Mutating a nanobody against Leptospira ferrous iron transport protein A

The surface covered by the nanobody was a stretch of beta strands and the helical segments beside them. It mixed exposed leucines and isoleucines with lysine, arginine and glutamate side chains, and it offered backbone groups for hydrogen bonding. The target was ferrous iron transport protein A from Leptospira, or possibly one domain of it. All structures and changes in binding described here were computed by a structure prediction model, and none was measured.

Target sequence: MSKEFFVLSELPKDARGEIIEMKRESISDSFITELLELGLFPGANFKVLDKIESLGKMIVLTNGTKIGLRLLDCRFISVKVLEVDHS

Starting nanobody: DVQLVESGGGLVQAGGSLRVSCAASGRTSILSIMGWFRQAPGKEREFVAAINRNSGSTYYADSVKGRFTISRDSAKNTVYLQMNSLKPEDTAVYYCAAMTMDDDEGLPHEELYLYWGQGTQVTVSS

Structure prediction before any mutation:
């Protein structure tokens, strides 16, 4: 697989990545503003702490802060997976 | 980093009133919903009330509707729970909790609240 770009909702627990863009045609301006205030902006690094599929949520860590997101919205956030040391 | 500190718990007679407070400090701009859960001895922690800091909308568990009022003071990053017509079954540790995203459907689900206070004891005697 040479795929380097994903949407955030595709990533598993413990994955690390970088925000590339938000697909503005698919999400509201108010939601984009909210993401930026939470520290999820293009260039920001993150780690997936959990996916709670029964509630449709994803928990991410960015810049020392835990943030809850809806999985449905995470489909519109383009990310780059960062290489992770095997462990 | 975000910290939540409750205050105002105590002993009160049934039918009485008490106000508990939750002060948020640190990176509070990331908090969208703040609320209260409670846990009585031997019981699961349960949702009580929440306020959306952005819209001002309030939400209550059925067991407290009409008796409890949640409010905020955004200048001090403080949320209040005014508890009126208290009953012995309201006896519990009351926890302040906060969520980072607006999610009205997630309100009663404690696993979505990522920041928690240490709790304050409320005891209602008959």
């Amino acid at each position: 697989m040479s795929k380097e770009f994903f949407v955030l909702s595709e990533l598993p627990k413990d994955a690390r990545g970088e925000i590339i863009e938000m697909k503005r045609e698919s999400i509201s301006d108010s939601f984009i503003t909210e993401l930026l205030e939470l520290g999820l902006f293009p260039g920001a690094n993150f780690k997936v702490l959990d996916k709670i599929e029964s509630l449709g949520k994803m928990i991410v860590l960015t810049n020392g802060t835990k943030i809850g997101l809806r999985l449905l919205d995470c489909r519109f956030i383009s990310v780059k997976v960062l290489e992770v040391d095997h462990s | 980093d975000v910290q939540l500190v409750e205050s105002g718990g105590g002993l009160v007679q049934a039918g009485g009133s008490l106000r508990v407070s939750c002060a948020a400090s640190g990176r509070t701009s990331i908090l969208s919903i703040m609320g209260w859960f409670r846990q009585a001895p031997g019981k699961e922690r349960e949702f009580v009330a929440a306020i959306n800091r952005n819209s001002g909308s309030t939400y209550y568990a059925d067991s407290v509707k009409g008796r409890f009022t949640i409010s905020r003071d955004s200048a001090k990053n403080t949320v209040y729970l005014q508890m009126n017509s208290l009953k012995p079954e309201d006896t519990a540790v009351y926890y302040c909790a906060a969520m980072t995203m607006d999610d009205d459907e997630g309100l009663p689900h404690e696993e979505l609240y990522l920041y928690w206070g240490q709790g304050t004891q409320v005891t209602v005697s008959s």

Residues are numbered sequentially along each chain, not by an antibody numbering scheme. At the start, CDR1 reached the target's T65 and L38, while CDR3 made the remaining contacts, with the target's I52, L55, K57, I59 and the strand from K66 to L69. Each round mutated the parent, meaning the best design so far, and was judged against it. All mutations were in the nanobody.

Round 1 tested L114->F in CDR3, where the leucine lay against the target's I59, K66 and I67. Predicted binding was essentially unchanged, and the parent was retained. The phenylalanine kept those contacts and also reached G68. Elsewhere, a hydrogen bond to the target's K66 backbone was lost from the nanobody's Y115 and gained by its T100, and its E111 left the target's L55. The site apparently had room for a larger nonpolar side chain without rewarding it.

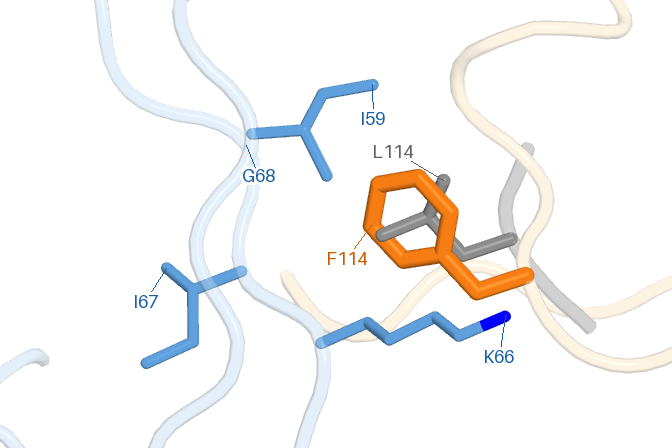
L114->F beside the target's I59, K66, I67 and G68, with the old side chain in gray, the new one in orange and target residues in blue. The close-ups each come from a single predicted structure, whose polar contacts are dashed; the discussion ignores those that don't recur across predictions.

Round 2 combined D102->G and L112->R, both in CDR3. The aspartate had no stable contact with the target, while the leucine rested on the target's L55 and K57. The variant was predicted to bind more weakly and was dropped. It could not be placed on the target with confidence, so its contacts were unknown. An arginine beside K57 might be repelled, and a glycine might loosen the loop, but the two effects could not be separated.

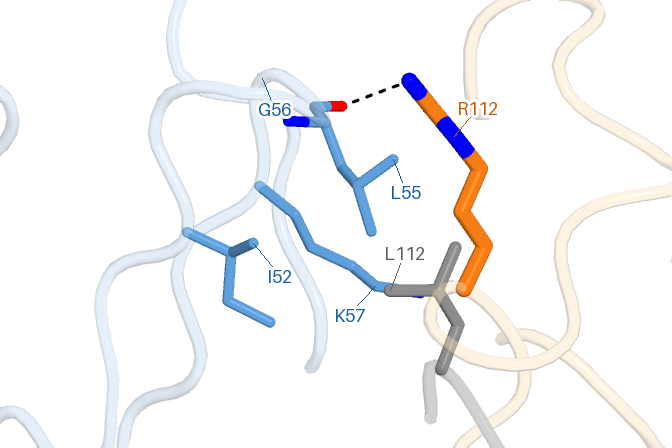
L112->R with the target's I52, L55, G56 and K57.

Round 3 paired D103->T with L112->Y. The aspartate formed a salt bridge with the target's K57, and the leucine touched that same lysine and L55. Together the mutations were predicted to destabilize the complex, so the parent stayed. Again the modelled binding position was too uncertain to interpret. Threonine cannot form the salt bridge, and tyrosine may have been too bulky for the leucine's place, so either could have been responsible.

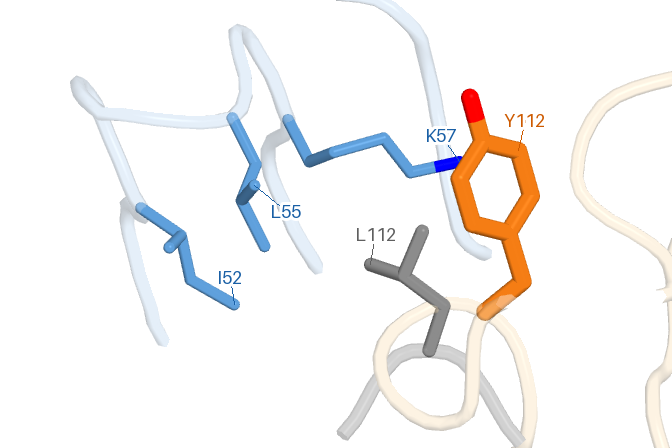
L112->Y with the target's I52, L55 and K57.

In round 4, T100->Q and M101->L changed neighboring CDR3 residues. The threonine hydrogen bonded to the backbone of the target's G68, and the methionine lay over G68 and L69. This variant was predicted to bind more tightly and became the parent. Q100 preserved the hydrogen bond and added packing against the target's L38 and G68, while L101 kept the methionine's contacts and added K57. A closer fit along the strand was a plausible cause, though neither mutation could be credited alone.

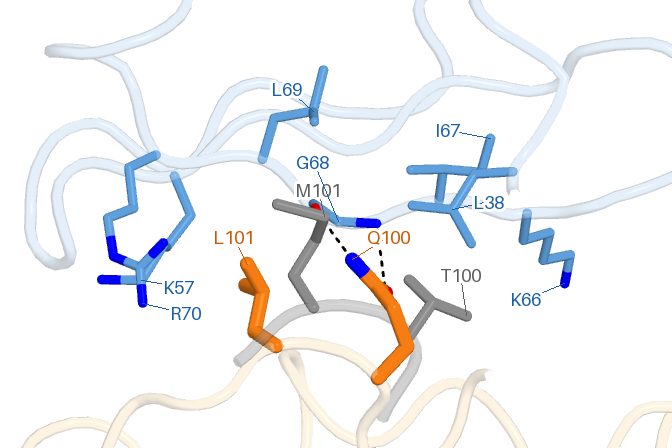
T100->Q and M101->L with the target's L38, K57 and K66 through R70.

Round 5 moved to CDR2 with N54->S, at an asparagine that made no lasting contact with the target. Predicted binding stayed about the same, and the mutation was not kept. The serine made no lasting contact either, as might be expected for a swap of small polar residues away from the interface.

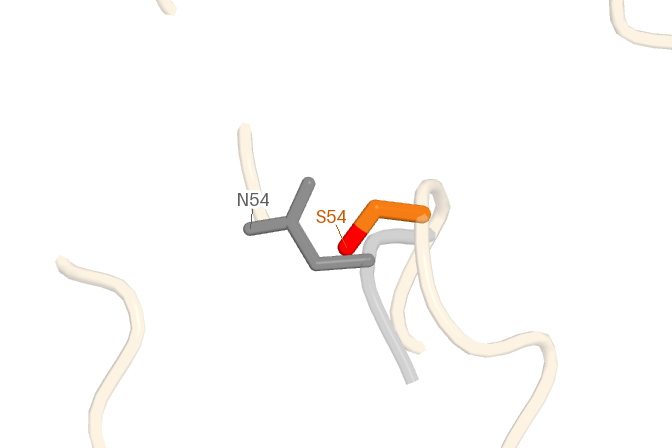
N54->S, with no target residue near enough to be drawn.

Round 6 introduced L101->Q, replacing the leucine that sat against the target's K57, G68 and L69. Weaker binding was predicted, and the leucine stayed. The glutamine touched K57 and hydrogen bonded to it but lost G68 and L69, and the nanobody's Q100 came away from the target's L38. Methionine and leucine had both covered G68 and L69, suggesting that nonpolar packing there was worth more than a hydrogen bond to a flexible lysine.

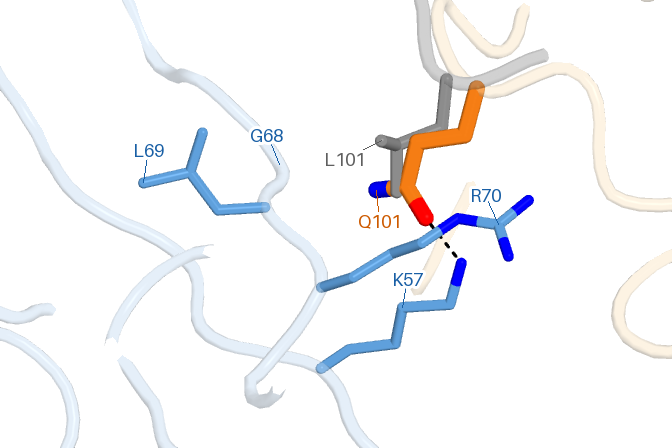
L101->Q with the target's K57, G68, L69 and R70.

The mutation in round 7 was Y115->R, at a CDR3 tyrosine that hydrogen bonded to the backbone of the target's K66. It was predicted to stabilize the complex and was carried forward. The arginine made a hydrogen bond to the same backbone, and the nanobody's L101 now also touched the target's R70. The loop may have settled differently without the aromatic ring, but the contacts at position 115 did not explain the gain.

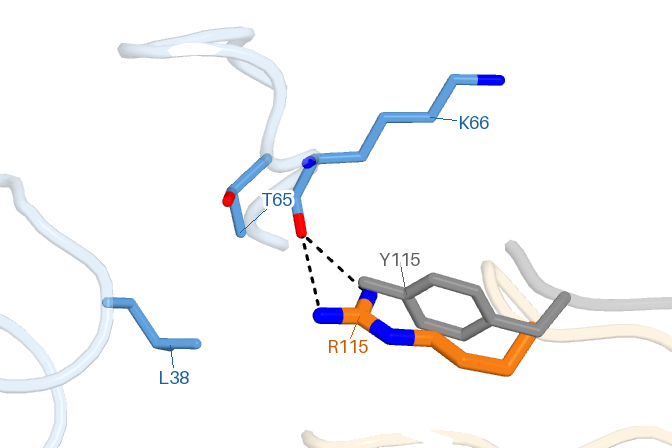
Y115->R with the target's L38, T65 and K66.

Round 8 made G106->D, at a CDR3 glycine with no persistent target contact. The resulting nanobody was predicted to bind more tightly and became the new parent. D106 formed a salt bridge with the target's K57, and D103 gained one with the target's R70. In exchange, the nanobody's D102 lost a backbone hydrogen bond to R70, and D103 no longer packed against K57. The added negative charge probably suited this basic part of the surface, where the loop's aspartates could now engage both positive side chains.

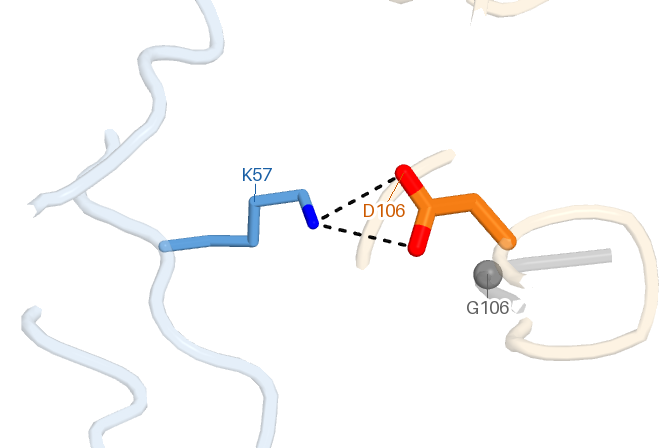
G106->D with the target's K57.

Round 9 tried L114->I, exchanging the leucine on the target's I59, K66 and I67 for its isomer. Binding was predicted to be much weaker, and the parent was kept. The isoleucine touched only K66. Because it branches closer to the backbone than leucine does, it probably could not extend its bulk toward I59 and I67. Nonpolar character alone seemed insufficient here.

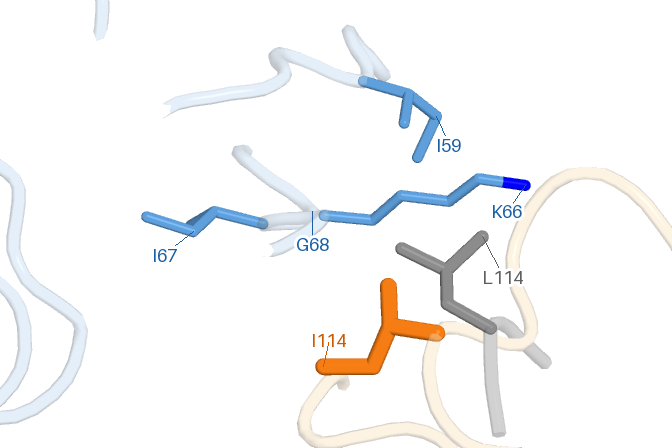
L114->I with the target's I59, K66, I67 and G68.

Round 10 replaced the same leucine, with its contacts to the target's I59, K66 and I67, through L114->N. The mutation was predicted to destabilize the complex severely and was discarded. The asparagine hydrogen bonded to the K66 backbone but gave up the packing. Other nanobody residues shifted too: L112 moved from the target's L55 to I59, I30 lost L38, Q100 stopped packing against G68, and E105 gained a salt bridge with K57. Asparagine resembles leucine in shape, so its polarity was the likely problem, and the new polar contacts evidently did not compensate.

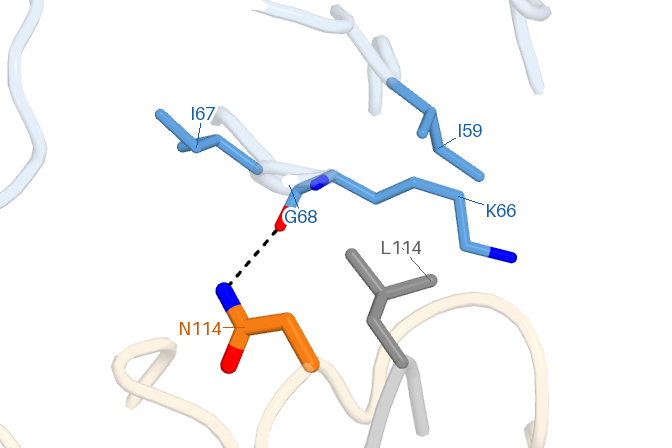
L114->N with the target's I59, K66, I67 and G68.

Round 11 shortened a side chain with Q100->N. The glutamine had packed against the target's L38 and G68 and hydrogen bonded to the G68 backbone. Tighter binding was predicted, and this variant took over as the parent. The asparagine kept only the hydrogen bond, so lost packing accompanied a better result. The shorter amide may have made that bond with less strain, although the contacts alone did not show why it was favored.

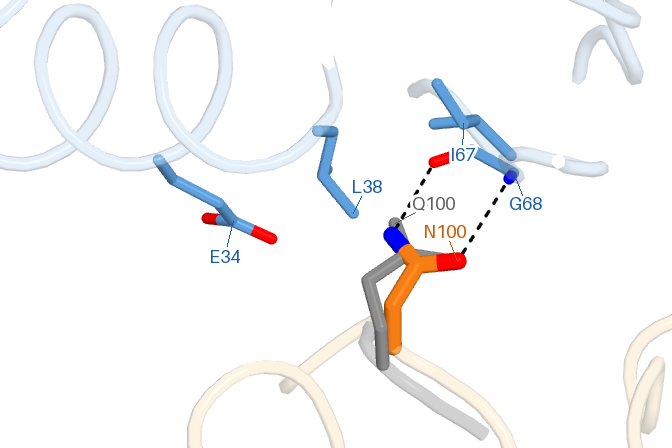
Q100->N with the target's E34, L38, I67 and G68.

In round 12, N100->T put the starting residue back in place of the asparagine bonded to the target's G68 backbone. The variant was predicted to bind far more weakly, so N100 remained. The threonine also made the hydrogen bond and touched the target's L38, but the nanobody's D102 now sat near the target's E34, a pairing of like charges. The branched threonine may have shifted the loop into that unfavorable position. This result also made threonine-like contact with L38 look like a poor guide to predicted binding.

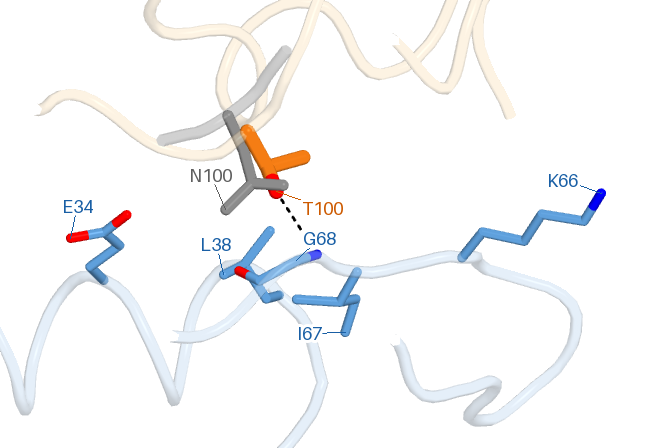
N100->T with the target's E34, L38, K66, I67 and G68.

Round 13 turned to CDR1 with R27->N. In this parent the arginine hydrogen bonded to the backbone of the target's E37. The mutation was predicted to leave the stability of the complex about the same and was not adopted. The shorter asparagine only grazed E37, which suggested that the arginine's hydrogen bond contributed little.

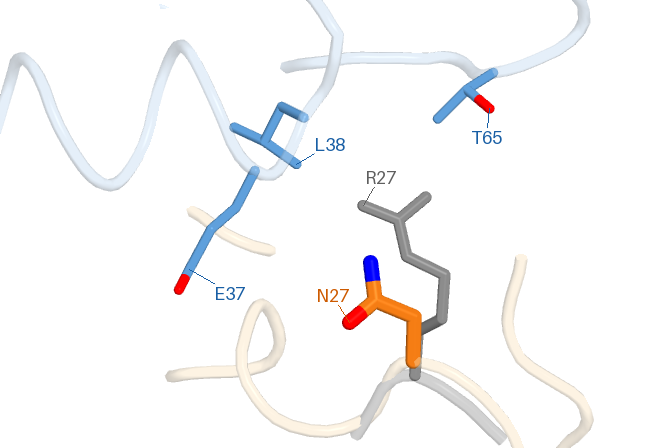
R27->N with the target's E37, L38 and T65.

Round 14 examined L114->Y, again at the leucine lying on the target's I59, K66 and I67. A large destabilization was predicted, and the leucine was retained. The tyrosine touched I59 and K66 but lost I67, as isoleucine and asparagine had. Since phenylalanine had been tolerated, the added hydroxyl may have been too polar or too long for the site, though phenylalanine had been tested in an earlier parent.

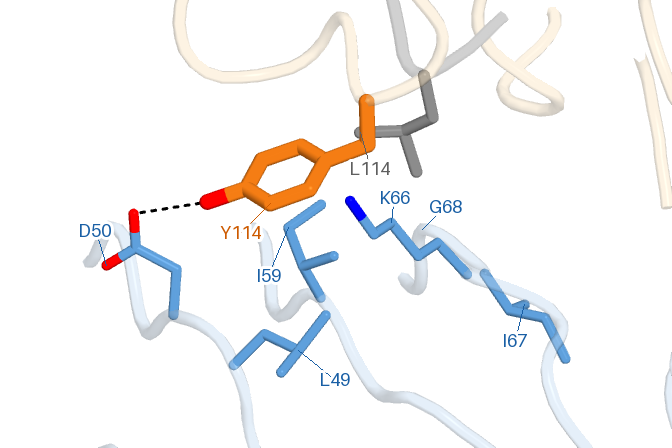
L114->Y with the target's I59, K66, I67 and neighboring residues.

Round 15 combined S29->D in CDR1 with N100->T in CDR3. The serine only brushed the target's E37, and the asparagine held the hydrogen bond to the G68 backbone. The pair was predicted to bind much more weakly and was set aside. D29 placed a negative charge near E37, while T100 lost the hydrogen bond and made only glancing contact with L38 and G68. N100->T had already caused a large predicted loss by itself, so any further cost from the aspartate could not be established.

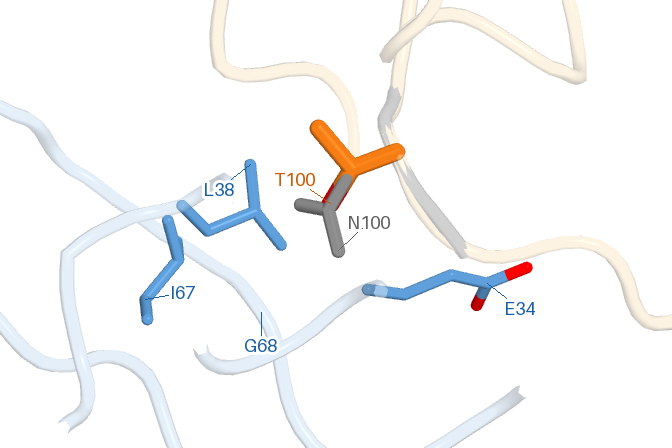
N100->T with the target's E34, L38, I67 and G68.

Round 16 tested R115->T, at the arginine hydrogen bonded to the target's K66 backbone. No appreciable change in binding was predicted, and the parent stood. The threonine had no stable target contact, so neither the hydrogen bond nor the positive charge appeared essential. The gain in round 7 may therefore have owed more to removing tyrosine than to adding arginine, although the parents differed.

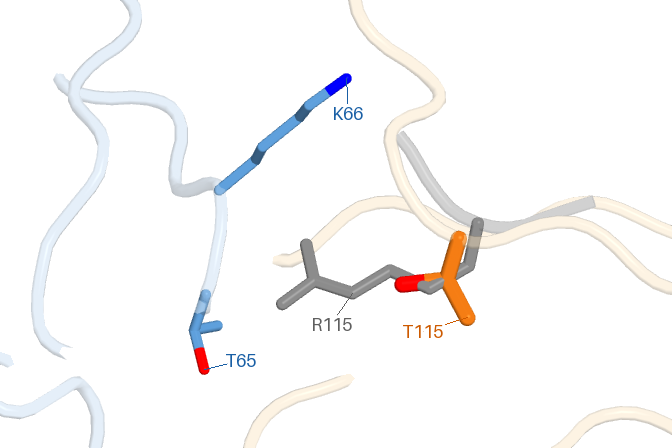
R115->T with the target's T65 and K66.

The best design overall was the one from round 11. Relative to the start it carried T100->N, M101->L, G106->D and Y115->R, all in CDR3. It was predicted to bind much more tightly than the starting nanobody, and its interface was modelled with confidence.

Final nanobody: DVQLVESGGGLVQAGGSLRVSCAASGRTSILSIMGWFRQAPGKEREFVAAINRNSGSTYYADSVKGRFTISRDSAKNTVYLQMNSLKPEDTAVYYCAAMNLDDDEDLPHEELYLRWGQGTQVTVSS

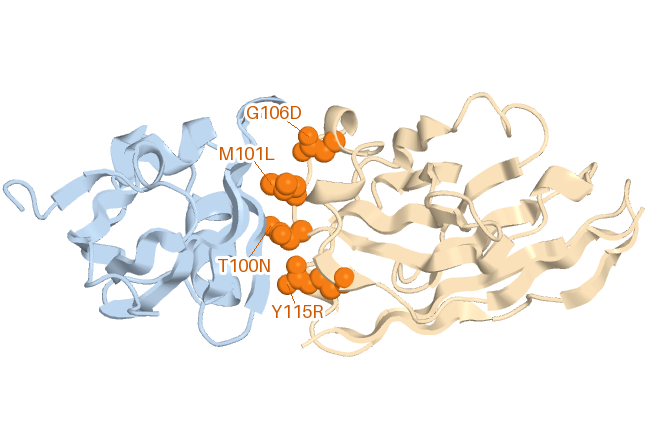
The whole final complex, with the target in pale blue, the nanobody in pale orange and the side chains that differ from the start as orange spheres.

The predictions favored a binder that covered the target's K66 to L69 strand with well-fitted side chains and met the nearby basic residues with negative charge. Nanobody position 114 needed a nonpolar residue able to reach both I59 and I67 on the target, either leucine or, in the starting background, phenylalanine. Position 100 did best with asparagine bonded to the G68 backbone, and position 101 with leucine over G68 and L69. Aspartates at 103 and 106 paired with the target's K57, and D103 also with R70. Leucine at 112, against the target's L55 and K57, was the safer choice, though it was only ever replaced alongside another mutation. Positions 27, 54 and 115 tolerated the smaller polar residues tried. The predictions argued against isoleucine, asparagine or tyrosine at 114, threonine at 100 and glutamine at 101, and more tentatively against bringing acidic side chains close to the target's E34 or E37.